# Side-chain replacements in a minibinder for a YdhG-like domain

A loop tryptophan stood out at this binding site, its broad ring offering a nonpolar surface amid many polar and positively charged side chains. It belonged to our target, a YdhG-like domain-containing protein.

The target sequence was: MPTSRNNANKNAGSEPKLLSGGNPQIPKGEGDGPVQAYIAAMPEWKRSLGERLDSLIVRTVPDVHKAVKWNQPFYGHDGEGWFLSFRCYTKYVQVQFFRGTSLDPVPPKASKHAEVRYVDICEDDDLDEGRLRSWIEQASNLPGEKM

The starting design, a helical minibinder of 64 residues, was: SLEDEMKEVREDIENLEADFKFEMKALREEGDREGARRFIKRFRAMMALLKKEYRELAKKLAKQ

Here is the predicted structure of the unmutated complex.
Amino acid sequence: MPTSRNNANKNAGSEPKLLSGGNPQIPKGEGDGPVQAYIAAMPEWKRSLGERLDSLIVRTVPDVHKAVKWNQPFYGHDGEGWFLSFRCYTKYVQVQFFRGTSLDPVPPKASKHAEVRYVDICEDDDLDEGRLRSWIEQASNLPGEKM
Amino acid sequence: SLEDEMKEVREDIENLEADFKFEMKALREEGDREGARRFIKRFRAMMALLKKEYRELAKKLAKQ
């Protein structure tokens, strides 16, 4: 049952060839299903990180609403907007907090979007789940971002 | 090496551009003009970070 990304080409109806560490292109959709499809498509070490992030978010916010939008998992509250998304880059997974400037402590990486902050998680990072859980809980209690 | 790091950032820029084309195609097919405007704004912010990273690596390479 071999599958190879090298057999994909950029065309409608076929999987494109992704550069190393590329971001999965999963059709947009509401609910857990599309998010699990995105996580399953995450390359190499990033897949287990995506599983950890999803699990941590669900444990922190049990009624969380999920979607895939913009080729990214989004997490929020039904009818109240989104508080977190993440995506793959070549060397890291980037977590995006849409009201990041209102979190304590403020996540380290700034954006040109005034309130957005990022956390980049590299392969060899020791993941501070306590810090992430605190950020997720705080973010989930702030006004969500419309997408 | 700095050249390898710059190549990786260039690949991220290219992949983000591919994501943009994929999502814009969907938004146009749906006729979702407001969604498209919100997406373009966020895409520009994400791309700006990658381009800043590329420029910073280029400056470090020029100093070697």
């Amino acid at each position: 049952m071999p599958t190879s990304r090298n057999n994909a080409n950029k065309n409608a109806g076929s999987e494109p060839k992704l550069l190393s560490g590329g971001n999965p292109q999963i059709p947009k959709g509401e609910g857990d299903g599309p998010v699990q499809a995105y996580i399953a498509a995450m390359p190499e070490w990033k897949r287990s990180l995506g599983e950890r992030l999803d699990s941590l978010i669900v444990r922190t916010v049990p009624d969380v609403h999920k979607a895939v939008k913009w080729n990214q998992p989004f997490y929020g509250h039904d009818g109240e907007g989104w508080f977190l998304s993440f995506r793959c880059y070549t060397k890291y997974v980037q977590v995006q907090f849409f009201r990041g400037t209102s979190l304590d402590p403020v996540p380290p990486k700034a954006s040109k979007h005034a309130e957005v902050r990022y956390v980049d998680i590299c392969e060899d990072d020791d993941l501070d789940e306590g810090r992430l859980r605190s950020w997720i809980e705080q973010a989930s209690n702030l006004p969500g971002e419309k997408m | 090496s700095l050249e390898d790091e710059m190549k990786e950032v260039r690949e991220d820029i290219e992949n983000l551009e591919a994501d943009f084309k994929f999502e814009m195609k969907a938004l146009r097919e749906e006729g979702d003009r407001e969604g498209a405007r919100r997406f373009i704004k966020r895409f520009r912010a994400m791309m700006a970070l990658l381009k800043k990273e590329y420029r910073e690596l280029a400056k470090k390479l020029a100093k070697q």

Nothing was measured in the laboratory; all structures and binding outcomes were computed. Each trial began from the best design so far, which we will call the reference, and only improvements were carried forward.

## Trial 1: E8R+D19L

With E8R+D19L, affinity for the target was expected to stay about the same. In binder helix 1, R8 lost the salt bridge to target K91 but still touched T90 and K91, and its backbone hydrogen-bonded to T90. L19 gave up a salt bridge to target R87 and hydrogen bonds to N23 and N71, resting against W70 instead. New contacts from binder N15 and L16 may have offset those losses.

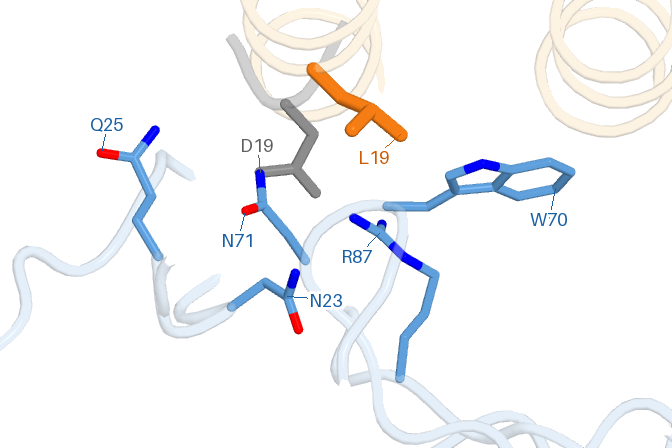
D19L is shown with the old side chain in gray, the new one in orange, and target N23, Q25, W70, N71 and R87 in blue. Throughout, dashed lines are the polar contacts of just the one model drawn; the description keeps to bonds found in a majority of the models.

## Trial 2: D19N+E53M

The model suggested that D19N+E53M left affinity lower than before. Binder N19 still touched target N71 but lost the aspartate's hydrogen bonds and salt bridge. In helix 2, E53 had only grazed target Y92, whereas M53 lay against K112. The binder also shifted, taking its E8 away from target T90 and K91. Neither replacement could be blamed alone.

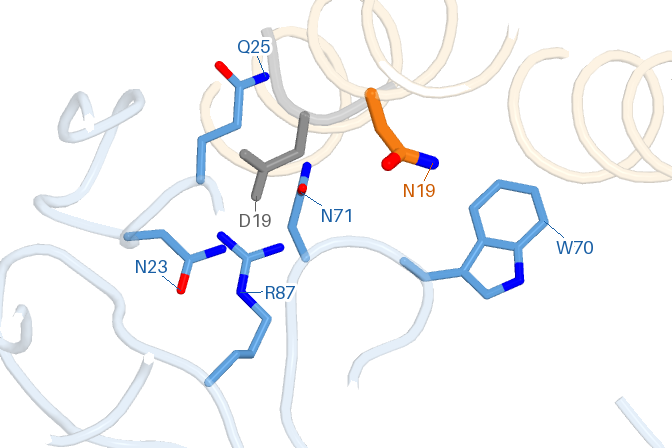
D19N appears with target N23, Q25, W70, N71 and R87.

## Trial 3: E11D

In this binder, E11D did not appreciably alter predicted binding. The shorter acid in helix 1 traded contact with target L19 for a hydrogen bond to its loop neighbor S20, apparently an even exchange.

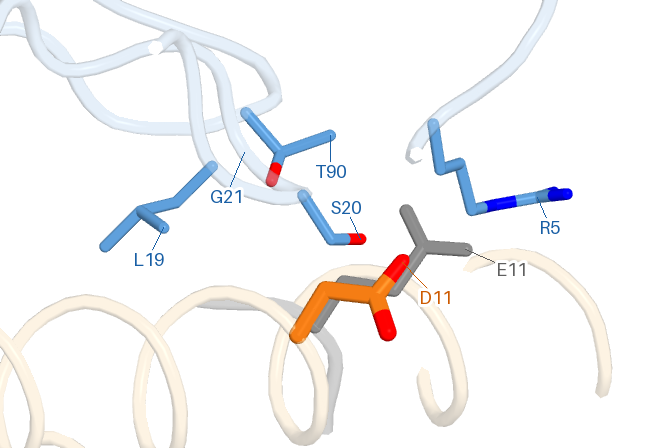
E11D is drawn near target L19, S20, G21 and T90.

## Trial 4: D19W

D19W weakened computed binding to the target. The new tryptophan lay against target W70 and N71 and hydrogen-bonded to the W70 backbone. However, the aspartate's polar bonds to N23, N71 and R87 disappeared, as did the salt bridge from binder E23 to target K28. The added packing probably did not repay those losses.

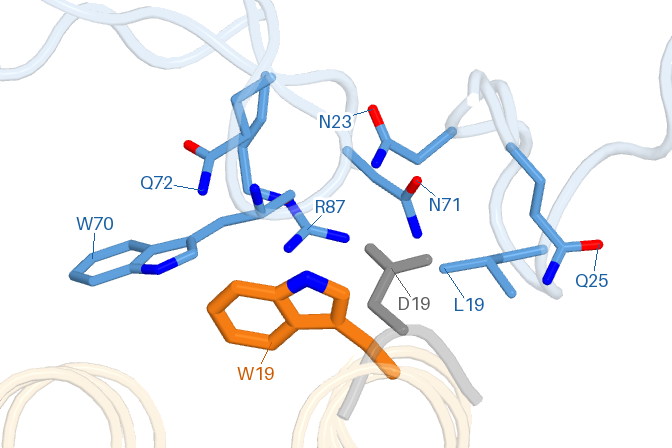
D19W is shown among target N23, W70, N71, Q72 and R87.

## Trial 5: D12F+F39W

Against the target, the D12F+F39W form was predicted to perform far worse than the reference. Binder D12, in helix 1, had nestled against target Y89 and T90, hydrogen-bonding to both the side chain and backbone of T90. Binder F39, in helix 2, had leaned on target W70. Phenylalanine could not supply the aspartate's bonds, a plausible cause, but the variant could not be placed reliably and the two effects were not separated.

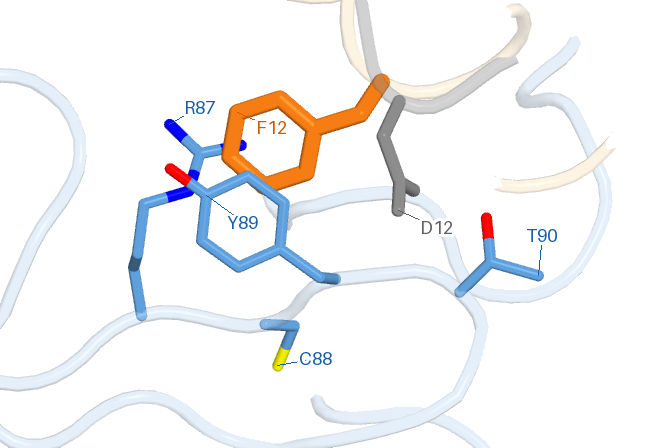
D12F is overlaid on the earlier pose beside target R87, C88, Y89 and T90.

## Trial 6: E11S

With E11S, affinity was expected to stay roughly put. The small serine lost the glutamate's contact with target L19 and only brushed T90. Together with E11D, this suggested that neither length nor charge mattered much at binder position 11.

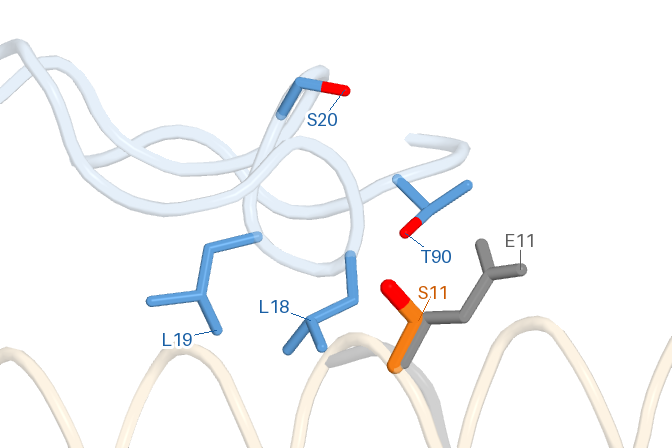
E11S appears with target L18, L19, S20 and T90.

## Trial 7: R38A

The model suggested that R38A left affinity below that of the reference. In binder helix 2, R38 had only skimmed target W70, K146 and M147, and alanine kept just the faint touch on W70. Such light contacts did not explain the decline.

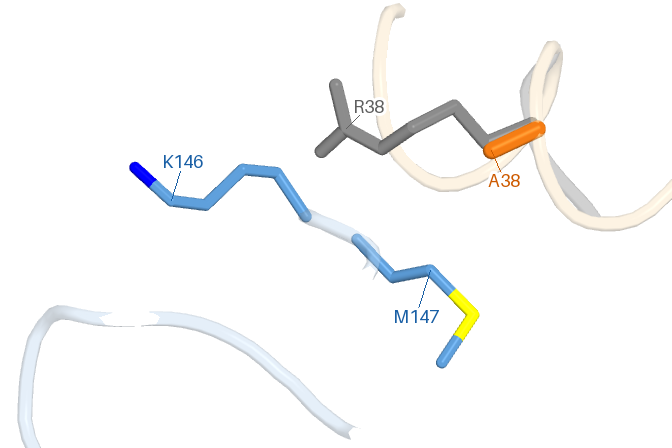
R38A is drawn beside target K146 and M147.

## Trial 8: A18V+L49F

In this binder, A18V+L49F sharply reduced predicted binding. In helix 1, A18 had scarcely reached target Q25, while V18 pressed against L19. In helix 2, F49 kept the leucine's contact with target Y118 and added K109. Binder N15 and E53 gained interactions too, so the contacts offered no clear explanation. Touching more of the target did not ensure a better design.

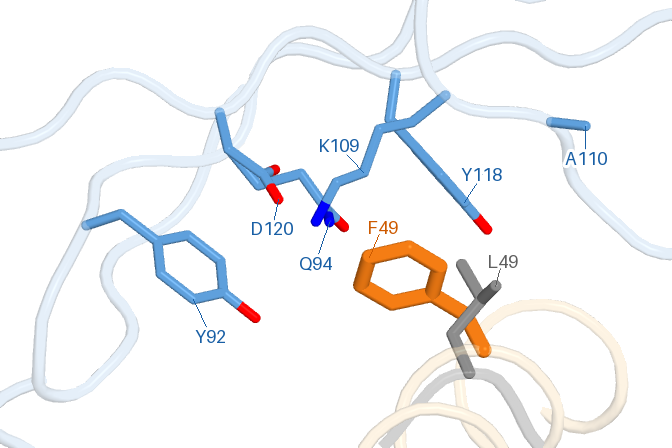
L49F is shown with target Y92, Q94, K109, Y118 and D120.

## Trial 9: F22S+L49W

F22S+L49W greatly weakened modelled binding, and no dependable arrangement of the complex emerged. Binder F22, in helix 1, had rested on target N71, and binder L49 on target Y118. A second setback involving an aromatic residue at position 49 hinted that bulky rings fitted poorly there, although each had come with another replacement.

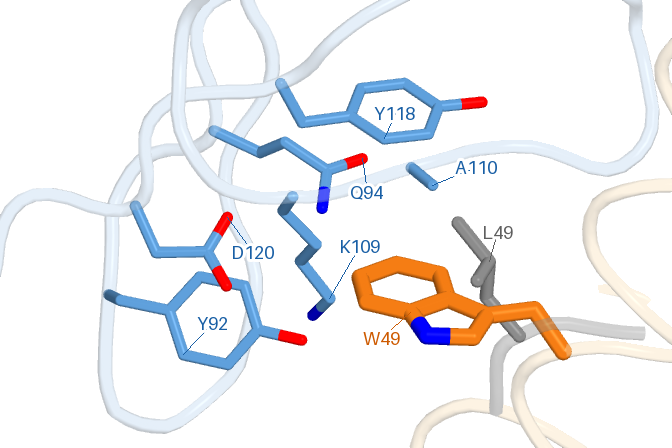
L49W is overlaid on the earlier pose near target Y92, K109, Y118 and D120.

## Trial 10: N15T

Against the target, the N15T form was computed to perform on a par with the reference. In binder helix 1, asparagine had lain against target L19, whereas threonine hydrogen-bonded to the backbone of S20. Either small polar residue seemed able to engage this loop.

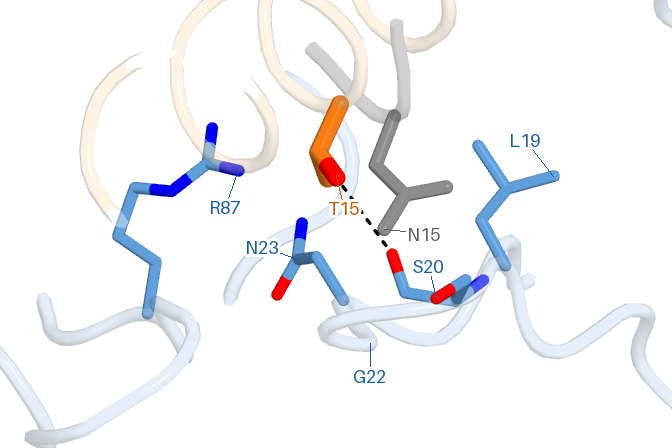
N15T appears with target L19, S20, G22, N23 and R87.

## Trial 11: D12W+N15V

With D12W+N15V, affinity was expected to fall steeply, and the binder's placement became uncertain. These helix 1 replacements removed the aspartate bonded to target T90 and the asparagine touching target L19. Suspicion again fell on a large ring at position 12, though valine might have contributed.

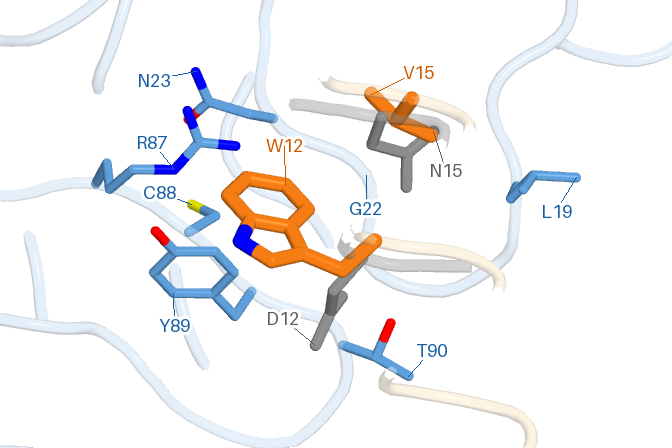
D12W+N15V is overlaid on the earlier pose with target L19, N23, R87, Y89 and T90.

## Trial 12: R38P+E53R

The model suggested that R38P+E53R lowered affinity. In helix 2, P38 met target W70 and M147 more closely than arginine had, while position 53 went from grazing Y92 to having no stable partner. Despite gains elsewhere, binder E23 lost its salt bridge to target K28, and binder L50 left target Y89. Proline, which lacks a backbone amide hydrogen, may have disturbed the helix, but its effect was not isolated.

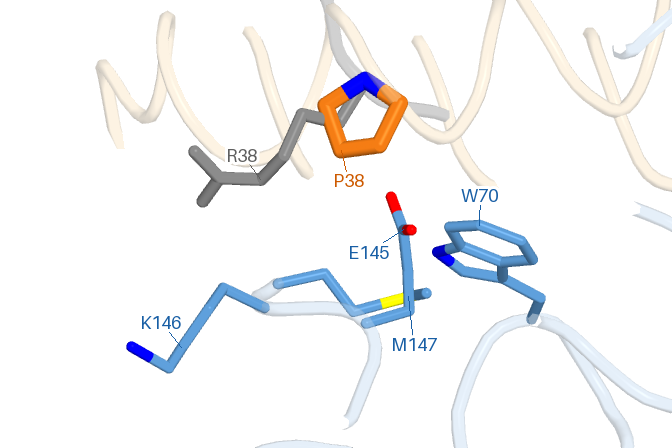
R38P is drawn with target W70, E145, K146 and M147.

## Trial 13: D12Y

In this binder, D12Y alone severely reduced predicted binding and left no trustworthy pose. All three aromatic replacements at position 12 had now accompanied large losses. The likely reason was that a compact carboxylate could accept hydrogen bonds from target T90 in a space poorly suited to a ring, even one bearing a hydroxyl.

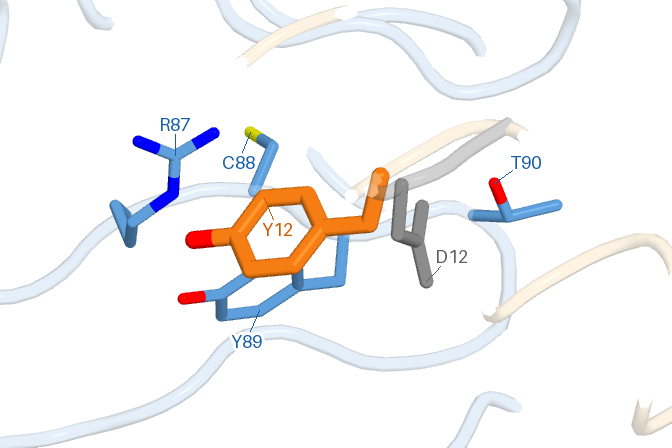
D12Y is overlaid on the earlier pose beside target R87, C88, Y89 and T90.

## Trial 14: L50Y

L50Y weakened computed binding to the target. This helix 2 tyrosine kept the leucine's contact with target Y89 and added hydrogen bonds to Y92 and Q94. The contacts alone did not account for the result; perhaps the new bonds failed to repay the cost of stripping water from polar groups.

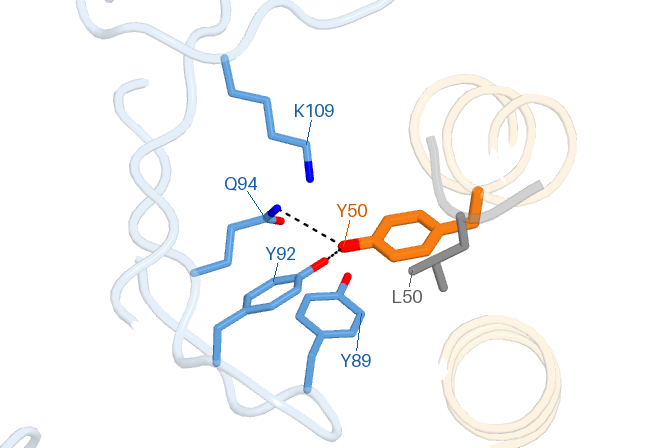
L50Y appears with target Y89, Y92, Q94 and K109.

## Trial 15: E8D

Against the target, the E8D form was predicted to outperform the reference, and it took over that role. The shorter acid in helix 1 stayed against target T90 and K91, lost the K91 salt bridge, and hydrogen-bonded to T90 through its own backbone. R8 had made the same exchange in trial 1 without a net gain, albeit alongside D19L, so aspartate's compact fit may have mattered more than that bond.

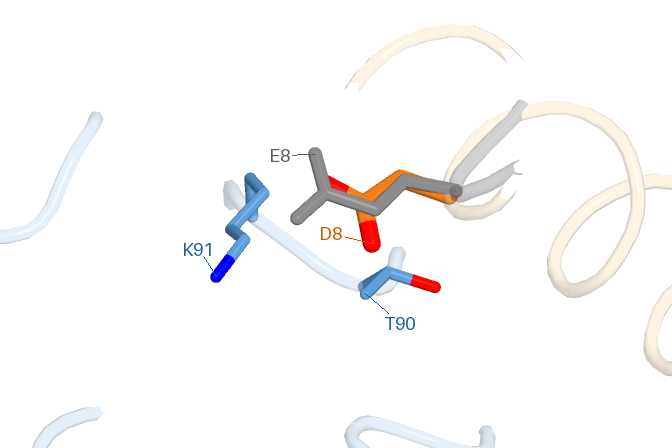
E8D is shown beside target T90 and K91.

## Trial 16: R42S

With R42S added to the E8D reference, affinity was expected to drop sharply. From binder helix 2, arginine had reached target W70, F98 and H113, hydrogen-bonded to Q96 and formed a salt bridge with E145. Serine held no lasting contact. The binder shifted, and its D12 lost the bond to the target T90 backbone, suggesting that the long arginine helped position the whole interface.

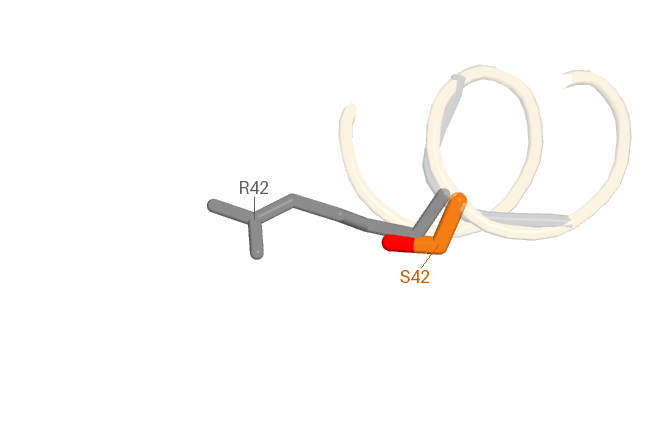
R42S is shown with the old binder laid onto the new pose and no target residue close enough to draw.

## Trial 17: F22L+L49E

The model suggested that F22L+L49E left affinity higher than before, and both replacements were carried forward. In the E8D reference, binder F22 had touched target Q25 and N71; leucine kept only Q25. Binder E49 retained contact with target Y118 and formed hydrogen bonds to Y118, S111 and the K112 backbone. Those donors plausibly suited a carboxylate better than leucine or an aromatic ring, although the credit belonged to the pair.

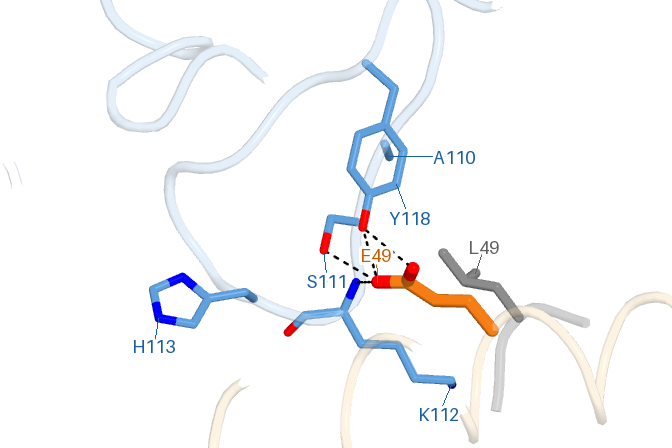
L49E is drawn with target A110, S111, K112, H113 and Y118.

## E8D+F22L+L49E and what the target favored

The best design overall carried E8D+F22L+L49E, ranked above the start and had a confidently predicted interface.

Its sequence was: SLEDEMKDVREDIENLEADFKLEMKALREEGDREGARRFIKRFRAMMAELKKEYRELAKKLAKQ

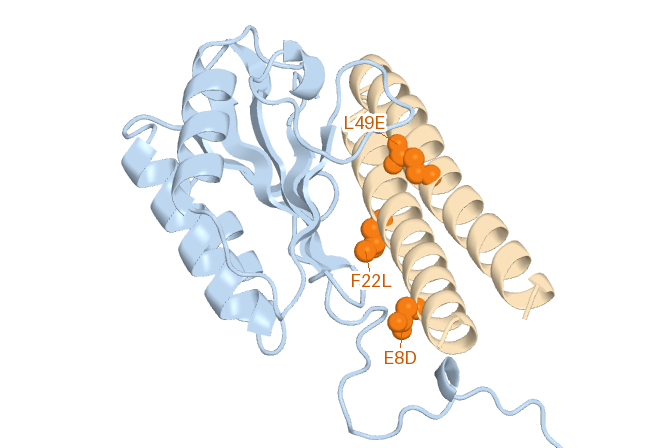
The whole final complex shows the target in pale blue, the binder in pale orange, and the E8D+F22L+L49E side chains as orange spheres.

Above all, the predictions favored two binder anchors: a compact aspartate at 12, bonded to target T90, and a long arginine at 42, reaching target W70, Q96 and H113. They also preferred aspartate at 8 and, as a pair, leucine at 22 with glutamate at 49 facing target S111, K112 and Y118.

Around these, the favored design kept binder D19 paired with target R87, binder E23 and E30 paired with target K28, and the nonpolar binder residues F39 and L50 against target W70 and Y89, respectively. Binder positions 11 and 15 tolerated the small polar replacements tried.

The predictions argued against aromatic rings at binder position 12, trimming the arginines at 38 or 42, tryptophan at 19 and tyrosine at 50. Rings at 49 and proline at 38 also looked unfavorable, though they were tried only alongside other replacements.